# Side-chain replacements in an antibody Fv directed at a terminase small subunit

The target was the terminase small subunit from Pseudomonadota.

Target sequence: MRPRNEEASMLSRELDILMGERQRLLEVVGAAAALIASLDSRALPPTAVKSADLVATSINALSDETLRDALAAVRAEIEDGEPDDGEREGERVVSH

Starting Fv, numbered sequentially along each chain: VH: QVQLVQSGAEVKKPGASVKVSCKASGYFFLLHAMHWVRQAPGQGLEWMGEIQISLGKTNYNEKFKSRVTMTRDTSTSTVYMELSSLRSEDTAVYYCARGSMSGSLDLWGQGTTVTVSS VL: DIQMTQSPSSLSASVGDRVTITCRASQGVYDYFAWYQQKPGKAPKLLIYSISSLQTGVPSRFSGSGSGTDFTFTISSLQPEDIATYYCQQGRSIPLTFGQGTKLEIK

The two are predicted to dock like this:
Amino acid sequence: MRPRNEEASMLSRELDILMGERQRLLEVVGAAAALIASLDSRALPPTAVKSADLVATSINALSDETLRDALAAVRAEIEDGEPDDGEREGERVVSH
Amino acid sequence: QVQLVQSGAEVKKPGASVKVSCKASGYFFLLHAMHWVRQAPGQGLEWMGEIQISLGKTNYNEKFKSRVTMTRDTSTSTVYMELSSLRSEDTAVYYCARGSMSGSLDLWGQGTTVTVSS
Amino acid sequence: DIQMTQSPSSLSASVGDRVTITCRASQGVYDYFAWYQQKPGKAPKLLIYSISSLQTGVPSRFSGSGSGTDFTFTISSLQPEDIATYYCQQGRSIPLTFGQGTKLEIK
């Protein structure tokens, strides 16, 4: 029998990897949603239309929870790059 | 459930205005334009205009441009179409429809009957 | 404006028949072209988008083809539930325009 702490450590490491990958995918999804939402569909080059439609339909197929997480991930990126003006300190943000 | 639910039937006199609502659910409201299409009794489909939800940008059919206003409320996922100076010829079923990037209308509301009679 | 002309305006066919409806645009519309089905008292339903792509949930007996200005809608084997009016539509230019419709009836 292998030691119990080695199994827990391997599982914890695998979970960290998967959570990191999930976070990066959420950022891509959130950025894609923001991009598509900002587009005037009449201004798309004809060659981009099928891909843009696929992005939109794929995003609409996500659960409400996943889409909310993706949009939150994009907001966190934007807030890191902007100065705060009078922001109230409150609750800790969960790190990824 | 992905759907568009419109406000109820309206009876109006000539010269009045009507405002029809269209509430979206089950998809990301900001990704799409919302279109309005009407159908007079026994007639075909007539496009009235669109609103790009995120931008708030409107494009109207020139036939209606002086009388139509389309707006949206992103907090309630609702689009509105107002048609003023109503005439008997405006008697129709009014549909909201979600636009795709390919220029098709892939999701339709149930329709709102507007009757204009003296 | 881009005019959309459907042919025929009405059509009678028997269950099991192959049905063909054509639509001509007054100018090129690229792939911004769709077909709709409308049953009495109901909203239109998208069947085919981008000329030949089947919308999710649409039976495979429905198909579309064409290019440029000339487009064809086909029902390979007519079913009783296919009684409806069918519309073509271009989405390239505002105003979006529809064909005048084709009323399909069962003999």

All structures and effects on binding described here were predicted by computation, and none was measured experimentally.

## Heavy CDR-H1 and the target surface around N60

In the first trial, heavy F28->Y improved predicted binding. Both aromatic rings lay against target L67 and L71, and both residues made a backbone hydrogen bond to target N60. The pose shifted and heavy L31 left target A37, but the contacts did not explain the benefit of the added hydroxyl. This variant became the parent, the design on which further replacements were made.

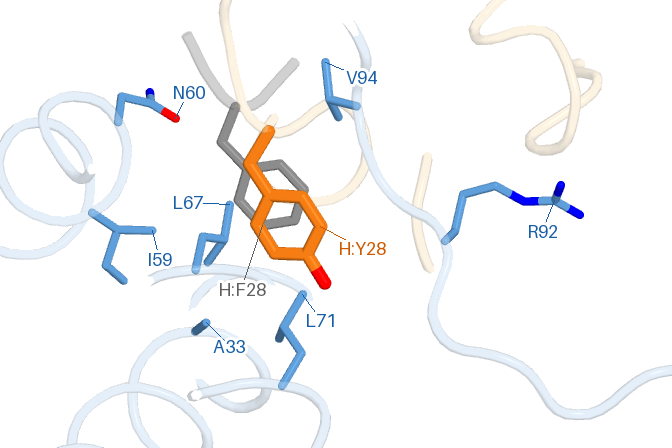
Heavy F28->Y near target N60, L67 and L71, with the old side chain in gray, the new one in orange and target residues in blue. Here and below, any dashes link polar atoms that lie close in one sampled model; only those that persist from model to model count as bonds in the text.

Heavy G26->S was predicted to be strongly deleterious. Glycine had no stable target contact, and serine only grazed target D64, while heavy Y28 lost its hold on target N60 and L71. Glycine may have permitted a loop conformation that kept Y28 seated.

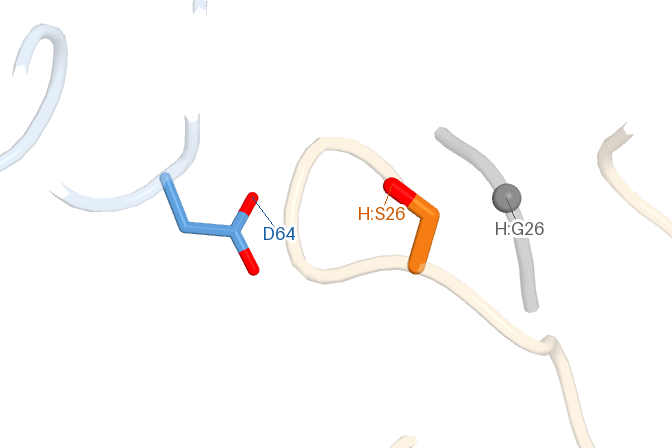
Heavy G26->S beside target D64, with the parent overlaid on the new pose.

Heavy Y28->I + heavy Q52->R greatly underperformed the parent in silico. Isoleucine kept the backbone bond to target N60 and the contact with L67 but did not reach L71. Arginine preserved glutamine's hydrogen bond to the target S38 backbone and also met D40. Despite new contacts elsewhere, heavy L31 left target A56. Poorer hydrophobic packing was a plausible cause, although neither replacement was tested alone.

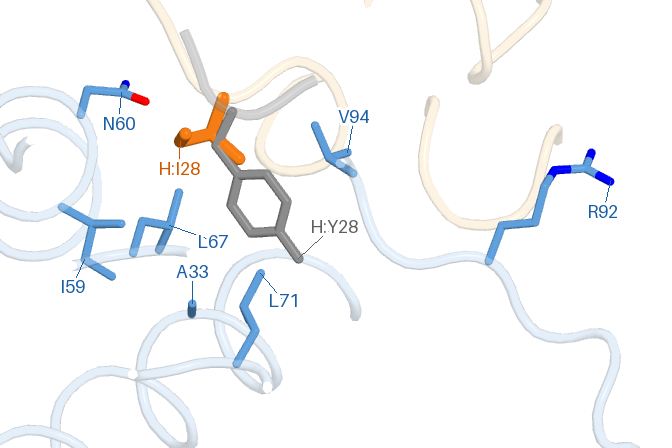
Heavy Y28->I among target I59, N60, L67 and L71.

## Light CDR-L1 and the heavy-chain loops

Light Y32->F left predicted binding essentially unchanged, and the parent was kept. The ring still rested against target V49, while the hydrogen bond to the target L44 backbone disappeared, suggesting that the hydroxyl contributed little.

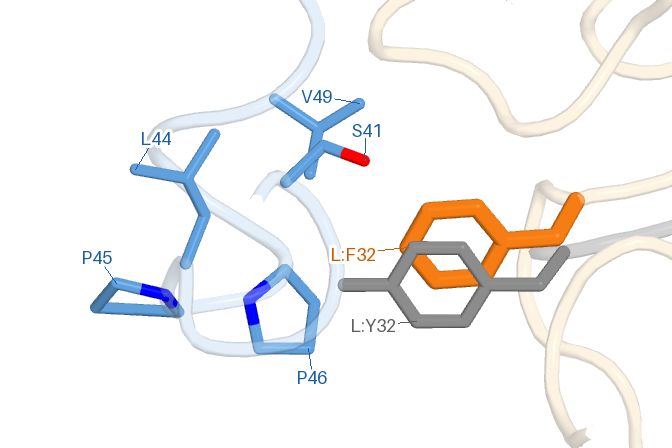
Light Y32->F near target S41, L44 and V49.

Heavy M101->E was predicted to destabilize the complex severely. Methionine had nestled among target I36, L44, A52 and D53. The variant could not be placed reliably, so its contacts were unknown. A carboxylate would probably be costly to bury in this largely nonpolar patch, especially beside an aspartate.

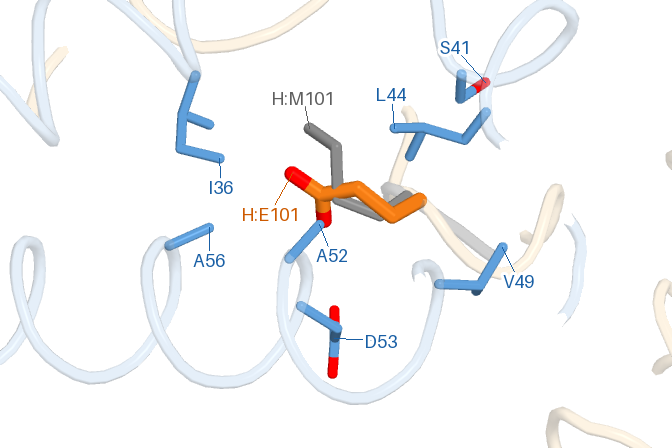
Heavy M101->E overlaid on the parent's pose, near target I36, L44, A52 and D53.

With heavy R98->Y, predicted binding was sharply reduced. Arginine had only brushed target N60, whereas tyrosine hydrogen-bonded to it, and heavy M101 gained a backbone bond to target D53. However, heavy Y28 lost its bond to target N60 and its contact with L71. The new polar contacts apparently did not compensate.

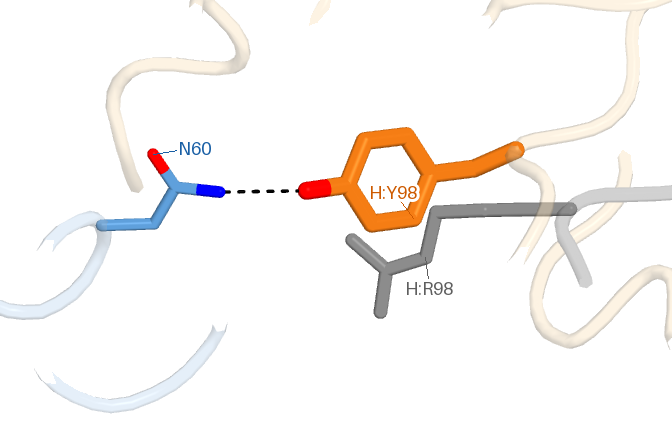
Heavy R98->Y beside target N60.

Heavy A33->W + light Y32->F was predicted to be beneficial, and both replacements were carried forward. Where alanine had made no lasting contact, tryptophan hydrogen-bonded to the target L39 backbone and leaned against D40. Light F32 gave up the bond to target L44 but touched S41 as well as V49. In the shifted pose, heavy M101 gained contact with target L39 and a backbone bond to S41, while light I94 left target R42. Because light Y32->F alone had been neutral in the same parent, the gain probably depended on tryptophan, whose large ring can bridge a gap and donate a hydrogen bond.

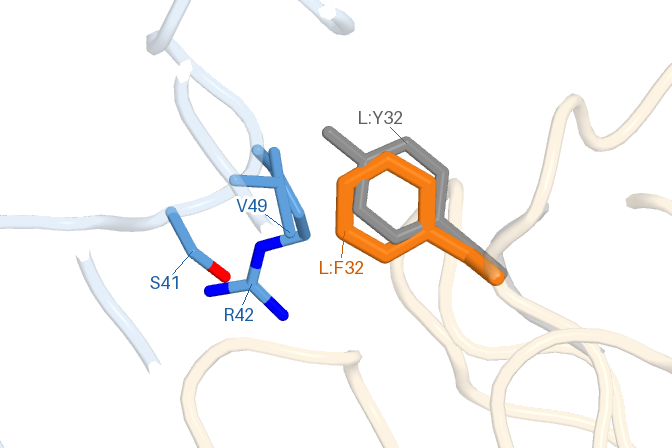
Light Y32->F near target S41, R42 and V49, with the parent overlaid on the new pose.

Heavy Y28->D greatly reduced predicted binding. Aspartate still touched target L67 but lost L71 and the backbone bond to N60, and it sat close to the likewise negative target D64. Heavy L31 also withdrew from target I36 and A56. Charge repulsion and the missing ring probably both contributed.

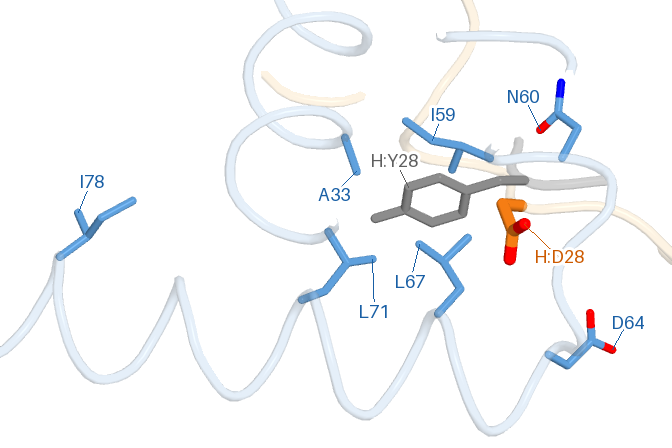
Heavy Y28->D near target N60, D64, L67 and L71.

## Loops facing target A33 to P46

Heavy S54->R + light G91->P was predicted to be neutral and was not retained. Arginine stayed against target A37 but lacked serine's hydrogen bond to its backbone. Proline, like glycine, only skimmed target R42. Light I94 regained target R42 while heavy M101 lost its bond to target S41, so gains and losses may have cancelled.

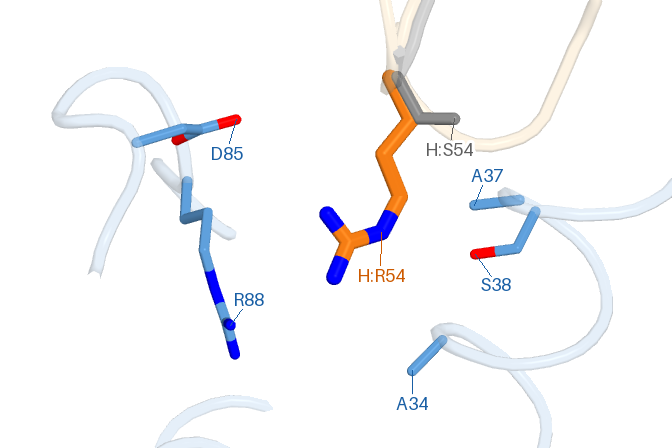
Heavy S54->R near target A34, A37 and S38, with the parent overlaid on the new pose.

Light Y30->T outperformed the parent in silico and took its place. Tyrosine had rested on target P46, whereas threonine made no persistent contact. Meanwhile, light R92 gained a hydrogen bond to the target R42 backbone. The smaller side chain may have let the neighboring CDR-L3 settle more favorably.

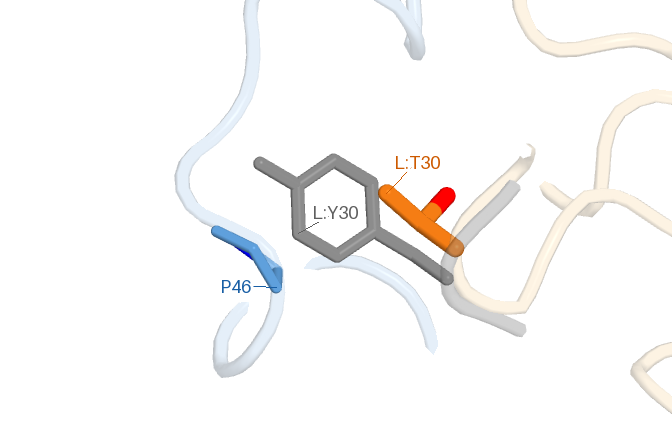
Light Y30->T beside target P46.

Heavy L31->F was predicted to destabilize the complex. Leucine had fitted among target A33, I36, A56 and I59. Phenylalanine kept A33 and I59 but exchanged I36 and A56 for target A37, L67 and G90. Heavy Y28 also found new partners while losing target L71. The ring seemed too bulky for the recess that leucine had occupied.

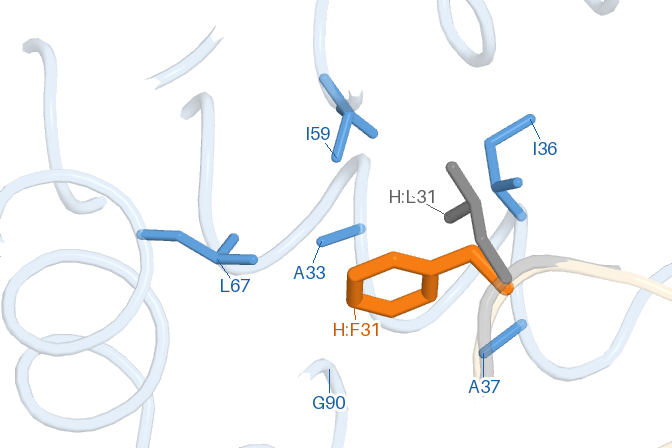
Heavy L31->F near target A33, I36, I59 and L67, with the parent overlaid on the new pose.

Predicted binding was about the same after light S93->I, which was not adopted. Serine's marginal contact with target R42 disappeared and isoleucine formed no steady substitute, consistent with a peripheral position.

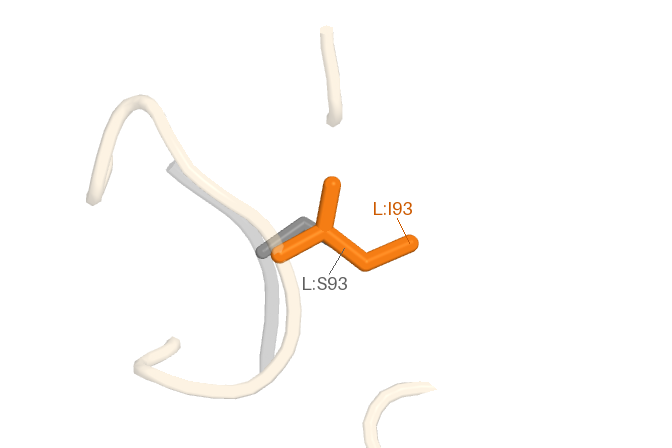
Light S93->I, with no target residue close enough to be drawn.

Heavy L31->F + heavy S54->I was predicted to be highly deleterious. Phenylalanine again missed target I36 and A56, and isoleucine touched target A37 without serine's hydrogen bond. Heavy Q52 also lost its bond to that backbone, and heavy Y28 left target L71. The penalty exceeded that of heavy L31->F alone, suggesting an added cost from isoleucine in this setting.

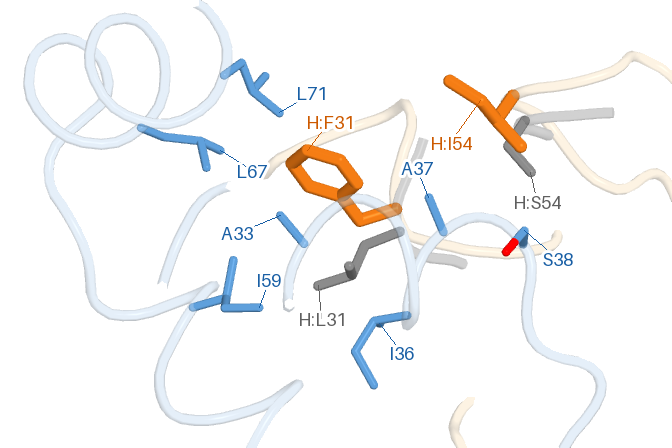
Heavy L31->F + heavy S54->I near target A33, I36, A37 and I59.

## The heavy chain along the target helices

Heavy Y27->P + heavy S100->K underperformed the parent by a wide margin in silico. Proline, like tyrosine, made only glancing contact with target N60. Lysine formed a salt bridge with target D53, which serine had merely brushed. Yet heavy Y28 lost its links to target N60 and L71, and heavy W33 lost its bond to target L39. Proline may have distorted CDR-H1, but the two effects could not be separated.

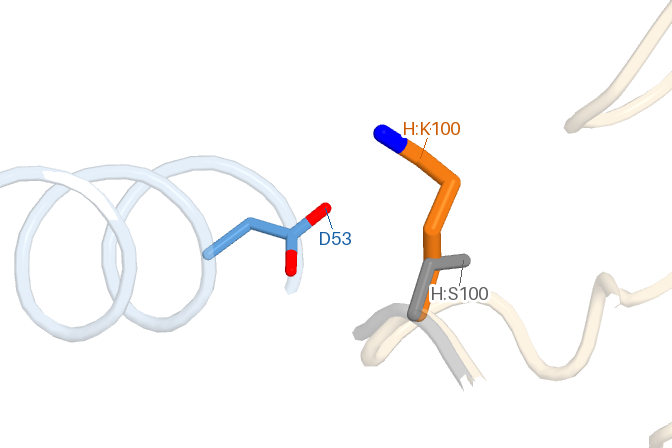
Heavy S100->K beside target D53, with the parent overlaid on the new pose.

Heavy L31->I + heavy S54->R left predicted binding roughly unchanged, so the parent was kept. Isoleucine preserved all of leucine's contacts and added target A37, while arginine again touched A37 without serine's hydrogen bond. An aliphatic residue of similar size thus appeared compatible with the recess, and the serine bond seemed dispensable here.

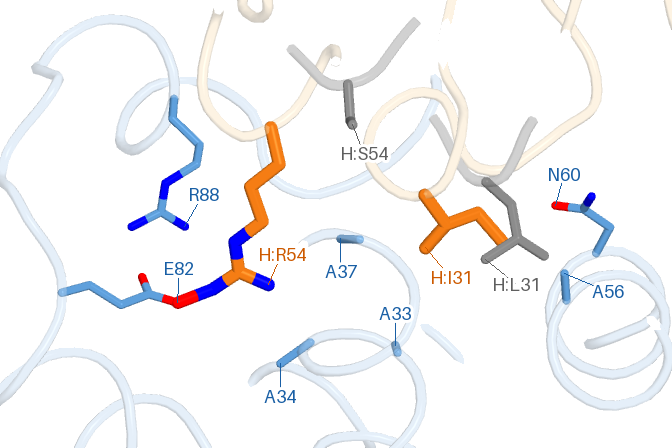
Heavy L31->I + heavy S54->R near target A33, A37 and A56.

Heavy Y27->H was predicted to destabilize the complex markedly. Histidine retained the faint contact with target N60 and also grazed A61, L62 and D64. As the pose moved, heavy Y28 lost its bond to target N60 and its packing against L67 and L71. Tyrosine at heavy position 27 may therefore have served mainly to position its neighbor.

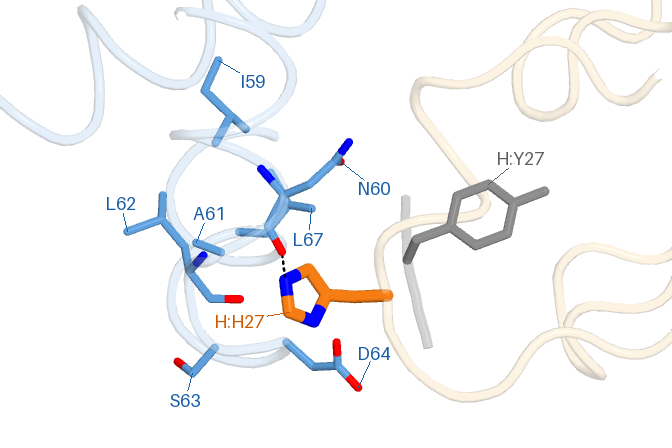
Heavy Y27->H near target N60, A61, L62 and D64.

## The assembled interface

The best design carried heavy F28->Y + heavy A33->W + light Y30->T + light Y32->F. It far outperformed the starting Fv in silico, and its interface was modelled with confidence.

Final sequence: VH: QVQLVQSGAEVKKPGASVKVSCKASGYYFLLHWMHWVRQAPGQGLEWMGEIQISLGKTNYNEKFKSRVTMTRDTSTSTVYMELSSLRSEDTAVYYCARGSMSGSLDLWGQGTTVTVSS VL: DIQMTQSPSSLSASVGDRVTITCRASQGVTDFFAWYQQKPGKAPKLLIYSISSLQTGVPSRFSGSGSGTDFTFTISSLQPEDIATYYCQQGRSIPLTFGQGTKLEIK

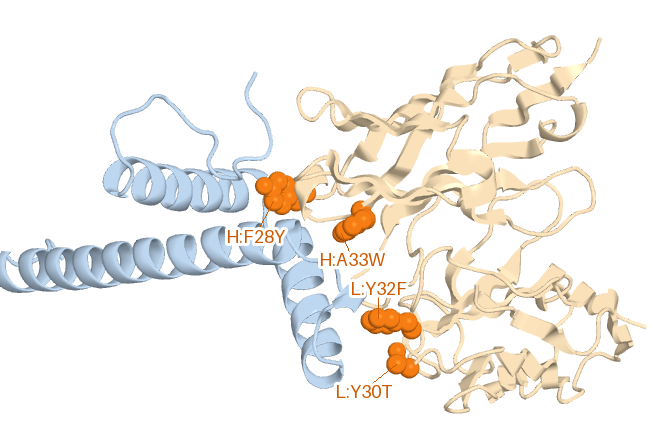
The whole final complex, with the target in pale blue, the binder in pale orange and side chains that differ from the start as orange spheres.

The predictions favored a hydrophobic core supplied by the heavy chain. This comprised an aromatic residue, preferably tyrosine, at position 28 against target L67 and L71; leucine, or possibly isoleucine, at 31 between target I36, A56 and I59; and methionine at 101 near target L39 and A52. Tryptophan at heavy 33 extended the interface to target D40. On the light chain, either phenylalanine or tyrosine served at 32 against target V49, and threonine was preferred to tyrosine at 30. Heavy H32 hydrogen-bonded to target N60 and heavy E50 formed a salt bridge with target R42, although neither was varied.

The predictions disfavored acidic residues at heavy 28 and 101, phenylalanine at heavy 31, and the tested replacements of heavy G26, Y27 and R98. New polar contacts did not rescue variants in which heavy Y28 was displaced. Above all, the favored designs kept that ring against target L71 and preserved its backbone hydrogen bond to target N60.